# Side-chain replacements in a minibinder against an ArsR/SmtB family transcription factor

The target was an ArsR/SmtB family transcription factor from Rhodospirillales.

Target sequence: MNLVAGEVSELMRALANPHRLMLLCQLVEGEKSVGELAEALDLRQPTVSQHLALMRRDDLVRSRREGQVIRYRLGRPEVGRMMGFLYQTFCGPGAAAGPQADEAASDSKSE

Starting binder sequence: QEEEEEEEEEEFAEILLEVARIVDEVALRRAKGLSRRRARRILRRPMYRIKRKYPNYADIIERLFEAILEFL

Every structure and binding effect described here was predicted by computation, not measured.

## Trial 1: Ala13Ser + Leu64Ile

This pair came out ahead of the starting design in the prediction and became the reference, the design to beat. The starting binder had no reliable placement on the target. Now Ser13, in binder helix 1, lay against target Ala16 and hydrogen-bonded to its backbone, while Ile64, in helix 3, met target Phe90. A hydroxyl anchor and a hydrophobic contact could each have helped seat the binder.

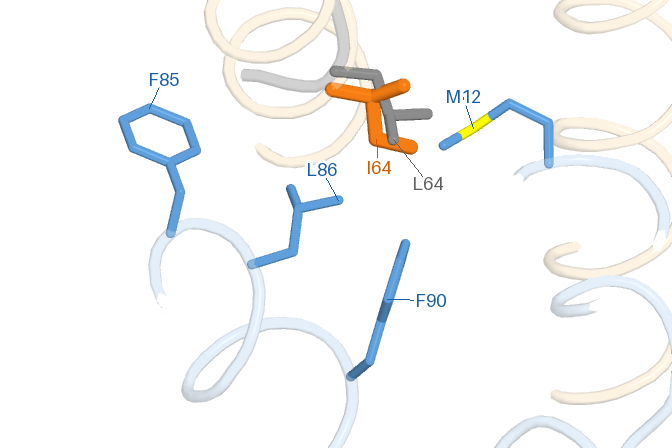
Leu64Ile with target Met12, Phe85, Leu86 and Phe90, showing the old side chain in gray, the new in orange and target residues in blue. Dashes in these pictures mark polar contacts in a single prediction; the text goes by what most predictions agree on, which may be fewer bonds.

## Trial 2: Ile64Thr + Ala67Ile

Predicted affinity fell sharply, and the reference stood. Binder Ile64 had touched target Phe90, and binder Ala67 target Phe85 and Leu86, but the variant could not be placed reliably. Threonine may have been too polar for this hydrophobic patch, or isoleucine's branching awkward at position 67.

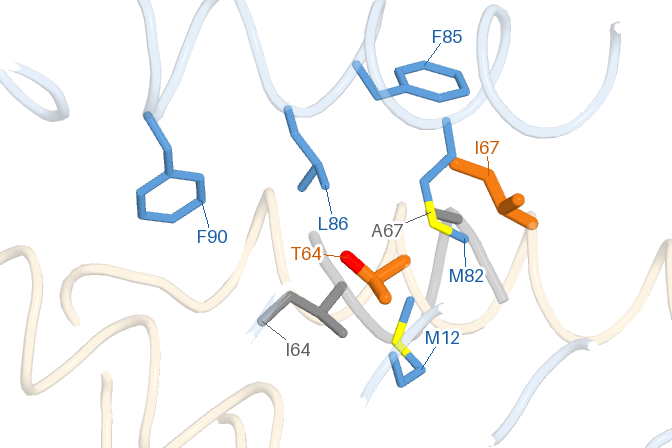
Ile64Thr and Ala67Ile with target Met12, Met82, Phe85, Leu86 and Phe90.

## Trial 3: Val23Tyr + Asp24Gln

The calculation strongly disfavored these replacements, and both were dropped. In helix 1, Val23 had rested on target Ala5, Val8 and Ser9, while Asp24 made a hydrogen bond to target Ser9 and a salt bridge with Arg13. No dependable binding mode remained. Glutamine lacks the charge for that bridge, and tyrosine may have crowded the site.

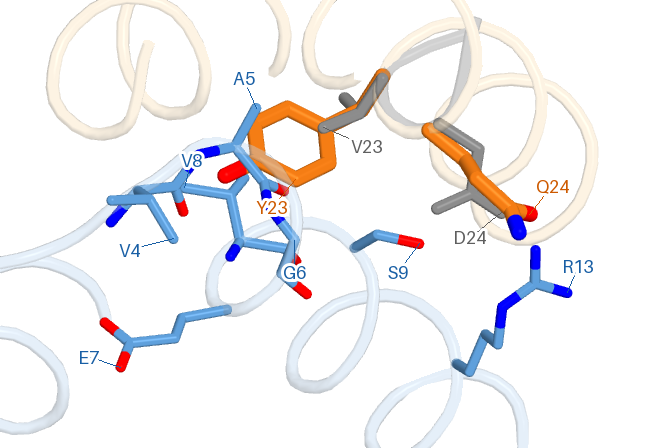
Val23Tyr and Asp24Gln, laid onto the earlier pose, with target Ala5, Val8, Ser9 and Arg13.

## Trial 4: Asp24Gln + Arg63Tyr

The predicted effect was strongly negative, leaving the reference unchanged. Binder Arg63 had only grazed target Phe85, Leu86 and Thr89, whereas Asp24 had bonded to target Ser9 and Arg13. The binder's position again became uncertain. Two losses sharing Asp24Gln suggested that the acidic group mattered, although it was never replaced alone.

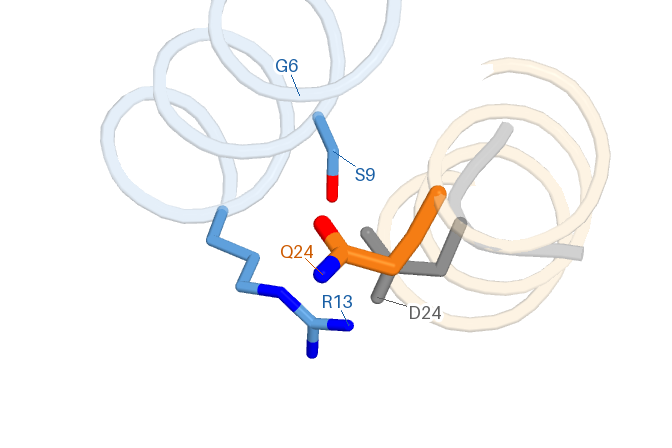
Asp24Gln, overlaid on the earlier pose, with target Gly6, Ser9 and Arg13.

## Trial 5: Leu17Thr + Ala27Phe

This variant came out behind in the prediction and was set aside. Binder Leu17 had covered target Arg13 and Ala16, and binder Ala27 had sat against target Ala5. The new complex was too uncertain to interpret, but threonine offers less nonpolar surface, and a phenyl ring may not have fitted where a methyl group had.

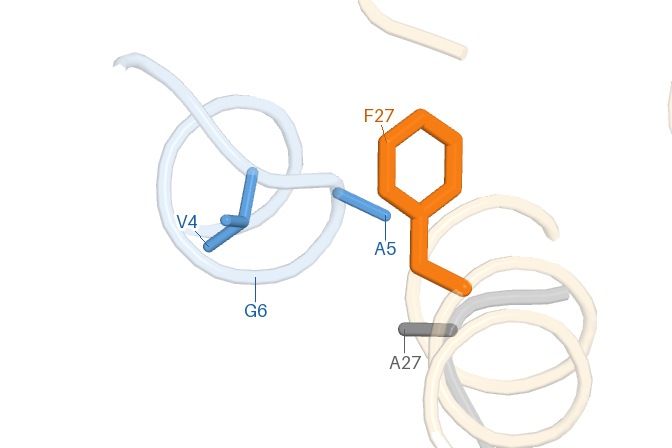
Ala27Phe, laid onto the earlier pose, with target Val4, Ala5 and Gly6.

## Trial 6: Leu16Ala + Ala67Leu

Predicted affinity rose greatly, making this the reference. Binder Ala16 kept the leucine's contacts with target Met12, Leu15 and Ala16. Binder position 67, formerly against target Phe85 and Leu86, now reached Arg81, Met82 and Phe85.

Elsewhere, binder Glu9, Phe12 and Arg63 settled against target Pro18, Leu86 and Phe85, respectively, while binder Leu17, Ile64 and Phe71 lost target Arg13, Phe90 and Met82. Trimming one helix while enlarging the other may have seated the binder better, but neither replacement could be credited alone.

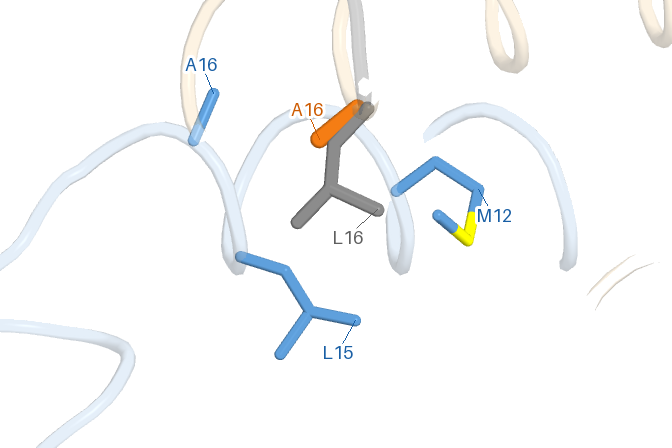
Leu16Ala with target Met12, Leu15 and Ala16, the old binder laid onto the new pose.

## Trial 7: Phe12Asp

This replacement was heavily disfavored by the calculation and was discarded. The binder's ring had nestled against target Leu21, Leu86 and Phe90; with aspartate, no credible complex emerged. Losing a large hydrophobic surface and putting a charge among nonpolar groups probably both carried a cost.

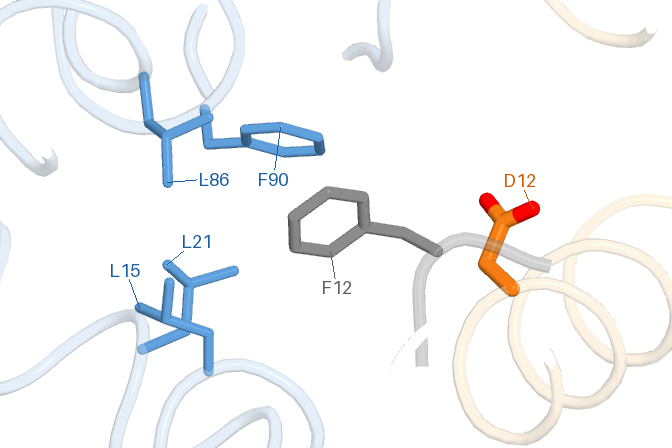
Phe12Asp, overlaid on the earlier pose, with target Leu15, Leu21, Leu86 and Phe90.

## Trial 8: Glu8Ile

Predicted affinity was essentially unchanged, so Glu8 stayed. Neither side chain at this helix 1 position made lasting contact with the target, which probably left the added hydrophobic surface without a partner.

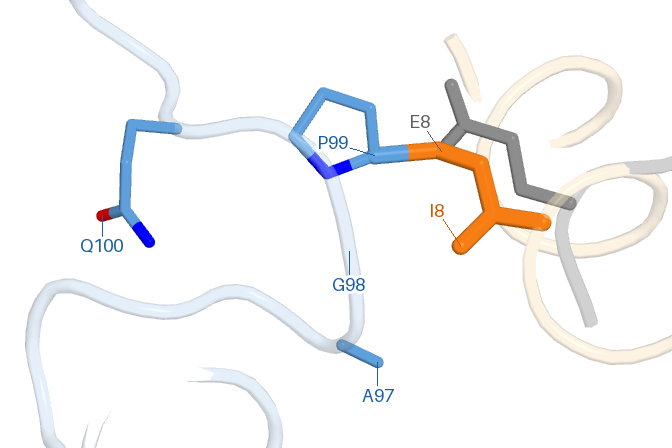
Glu8Ile with target Ala97, Gly98, Pro99 and Gln100.

## Trial 9: Ile60Thr

The prediction put this variant about level with the reference, which was retained. In helix 3, Ile60 had brushed target Leu86 and Thr89, whereas Thr60 leaned on target Phe85. The position seemed peripheral enough to accept a smaller, more polar residue.

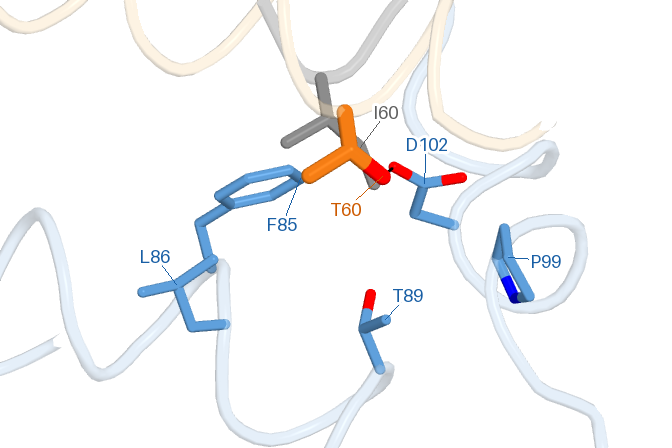
Ile60Thr with target Phe85, Leu86 and Thr89.

## Trial 10: Phe12Ile + Phe71Met

The pair fell far behind in the prediction and was not kept. Of the target residues Leu21, Leu86 and Phe90, binder Ile12 still reached only Phe90. Binder position 71 traded target Glu78 and Arg81 for Leu3 and Met82, keeping Val8. Binder Glu9 also lost target Pro18, and binder Ala16 lost target Met12. Hydrophobicity alone seemed insufficient to replace the ring at position 12, though Met71 may have shared the blame.

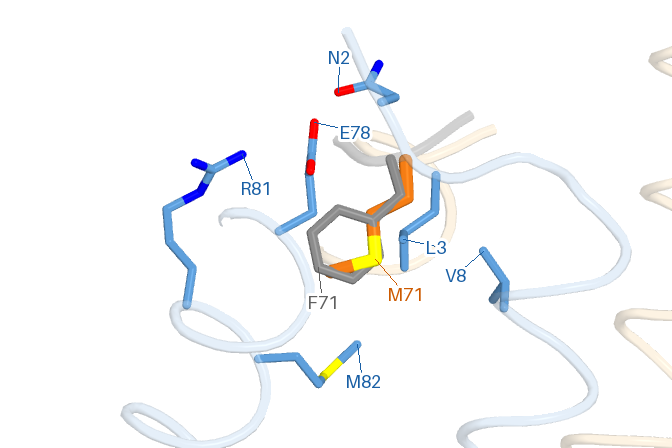
Phe71Met with target Leu3, Val8, Glu78, Arg81 and Met82.

## Trial 11: Ala16Arg + Ile60Leu

A steep fall in predicted affinity ruled out this pair, and the binder no longer had a well-defined position. Its Ala16 had faced target Met12, Leu15 and Ala16, while Ile60 had made only glancing contacts. Since position 60 had tolerated threonine, the likelier cause was arginine's charge on a nonpolar surface.

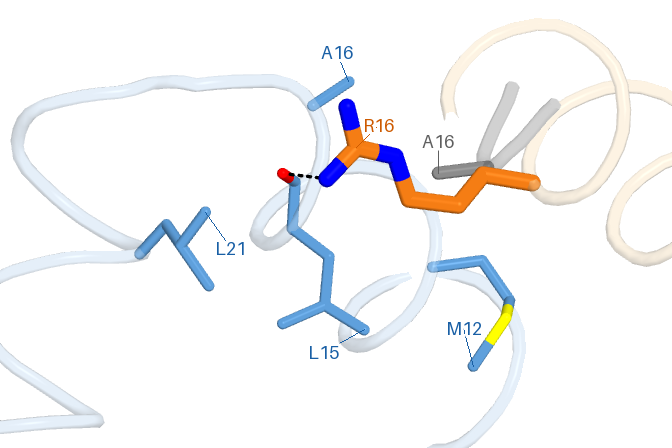
Ala16Arg with target Met12, Leu15, Ala16 and Leu21.

## Trial 12: Ile15Val + Ala20Ser

Here the predicted effect was very unfavorable, and the reference held. Binder position 15 made no persistent target contact with either residue. Binder Ala20 had fitted against target Ser9 and Arg13, with a backbone hydrogen bond to Ser9; serine lost that bond and lay against Met12 and Arg13. The hydroxyl may have disturbed a close fit, or Val15 may have weakened the binder's own fold.

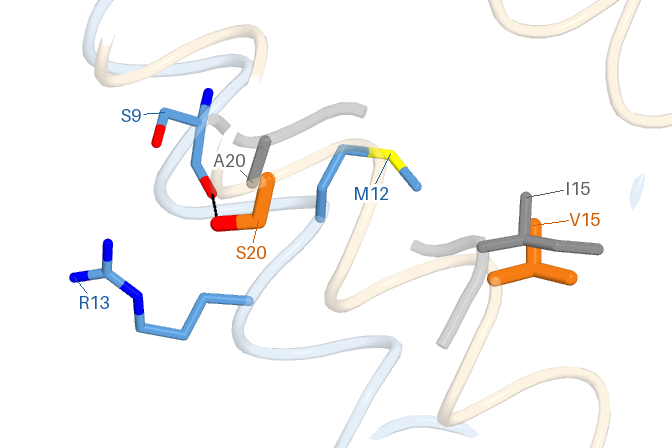
Ile15Val and Ala20Ser with target Ser9, Met12 and Arg13.

## Trial 13: Glu2Pro + Val19Thr

The calculation favored this pair, which became the reference. Binder position 2 had no lasting target contact before or after, and Thr19 touched target Met12 just as the similarly shaped valine had. Binder Ile68 gained a contact with Met12, but these small differences did not clearly explain the improvement.

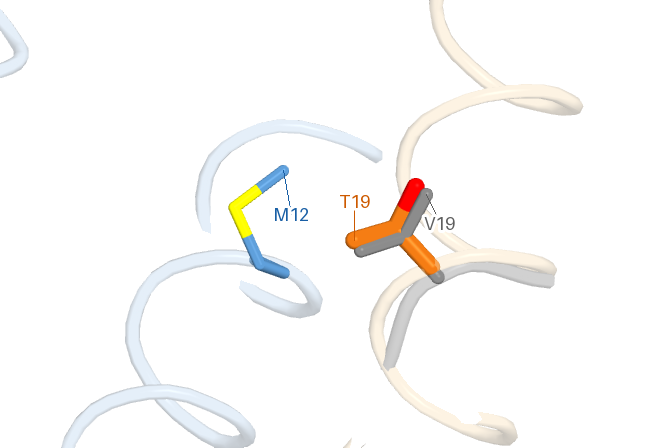
Val19Thr with target Met12.

## Trial 14: Glu70Pro + Leu72Met

Predicted affinity dropped substantially, and neither replacement was kept. Pro70 abolished the salt bridge from binder Glu70 to target Arg81, while Met72 preserved the terminal leucine's contact with target Ala5. Binder Ala31 and Phe71 picked up target Met1 and Val4, respectively, but Ile68 lost target Met12. Proline was the likelier cause, since it removed a charge pair and tends to disrupt helices.

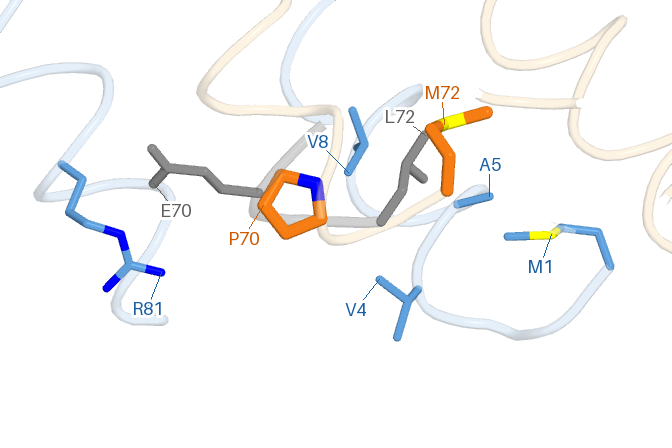
Glu70Pro and Leu72Met with target Met1, Val4, Ala5, Val8 and Arg81.

## Trial 15: Glu8Met + Ala16Met

The predicted effect was roughly neutral, and the reference remained. Binder Met8 found no steady partner, and Met16 touched target Met12, Leu15 and Ala16, as alanine had. Binder Phe12 gained target Leu15 while Ile64 lost target Met12. Position 16 apparently had room for a long, flexible side chain, which pointed to charge more than size as arginine's problem.

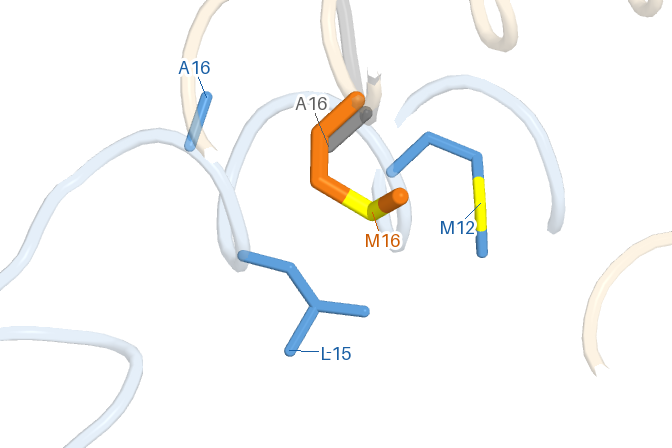
Ala16Met with target Met12, Leu15 and Ala16.

## Trial 16: Val23Leu

Predicted affinity rose, and this variant became the reference. Like valine, binder Leu23 rested on target Val8 and Ser9. Along the same helix, Phe12, Ala20 and Val26 gained contacts with target Leu15, Ser9 and Ala5, respectively. Leucine is slightly longer than valine and more at home in a helix, so it may have settled helix 1 against the target without tyrosine's bulk.

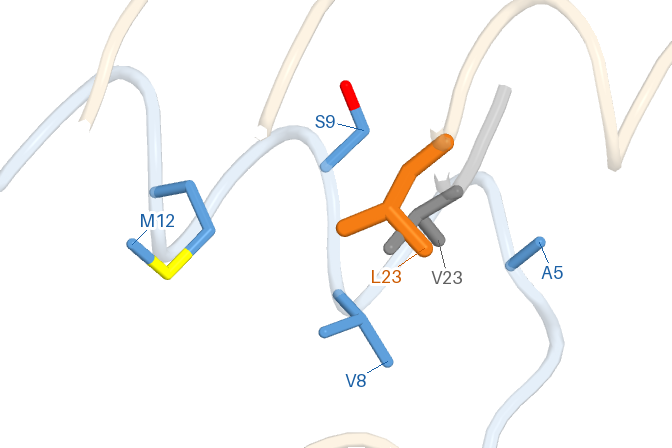
Val23Leu with target Ala5, Val8, Ser9 and Met12.

## Trial 17: Leu17Glu + Ala20Ser

These replacements were disfavored by the calculation and left out. Binder Glu17 only skimmed target Ala16, where leucine had made firm contact. Binder Ser20 kept the backbone hydrogen bond to target Ser9, added bonds to Ser9 and Arg13, and touched Met12, while binder Phe12 lost target Leu15. The extra hydrogen bonds apparently did not make up for the lost nonpolar contact, perhaps because those groups could already bond to water.

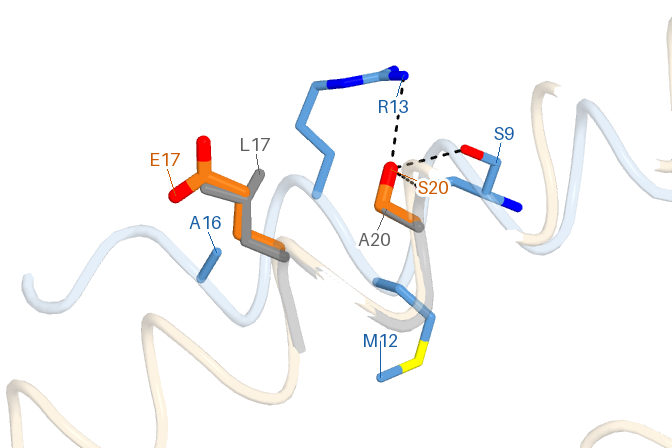
Leu17Glu and Ala20Ser with target Ser9, Met12, Arg13 and Ala16.

## Trial 18: Ser13Phe + Ala27Asn

This pair came out far behind in the prediction and was rejected. Binder Phe13 spread over target Ala16, Pro18 and Leu21 but gave up serine's hydrogen bond to the Ala16 backbone. Binder Asn27 kept target Ala5 and added Gly6. Meanwhile, binder Glu9, Phe12 and Val26 lost target Pro18, Leu21 and Ala5, respectively. The larger side chains seemed to make their contacts at their neighbors' expense.

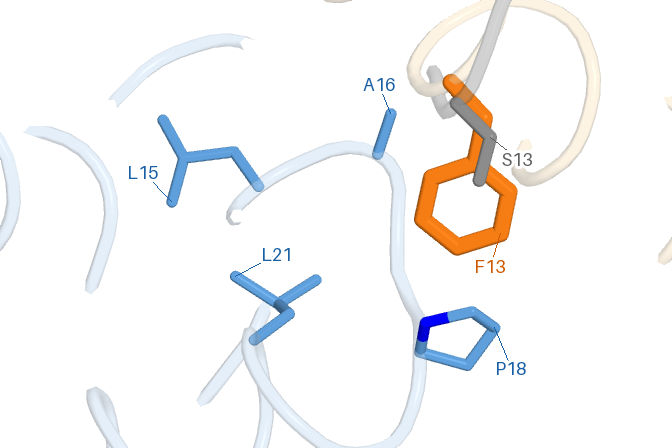
Ser13Phe with target Leu15, Ala16, Pro18 and Leu21.

## The final design and what the target wanted

The best design was the variant from trial 16, carrying Glu2Pro + Ala13Ser + Leu16Ala + Val19Thr + Val23Leu + Leu64Ile + Ala67Leu. It came out far ahead of the start in the prediction, with a confidently modelled interface.

Final binder sequence: QPEEEEEEEEEFSEIALETARILDEVALRRAKGLSRRRARRILRRPMYRIKRKYPNYADIIERIFELILEFL

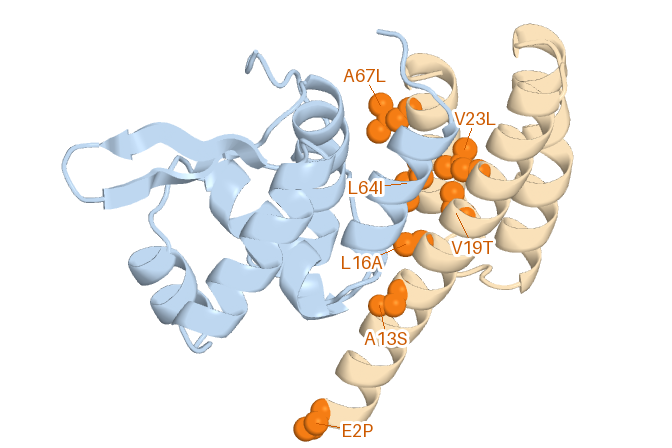
The final complex, with the target pale blue, the binder pale orange and side chains that differ from the start as orange spheres.

The predictions favored a largely hydrophobic face formed by binder helices 1 and 3. The clearest single-position preferences were Phe12, against target Leu15, Leu21, Leu86 and Phe90, and leucine over valine at 23, against target Val8 and Ser9. The other preferences were inferred from paired replacements. Binder Ile64, Leu67 and Phe71 together covered target Val8, Met12, Met82, Phe85 and Leu86. Binder position 16 suited nonpolar alanine or methionine, 17 suited leucine, and the close approaches at 20 and 27 suited alanine.

The favored designs also kept a few polar anchors: binder Ser13 to the backbone of target Ala16, Asp24 to target Ser9 and Arg13, and Glu70 to target Arg81. Binder positions 8 and 60 had some latitude. The predictions argued against charge at binder positions 12, 16 and 17, aromatic bulk at 13, 23 and 27, serine at 20, threonine at 64, and losing the acidic side chain at 24 or 70.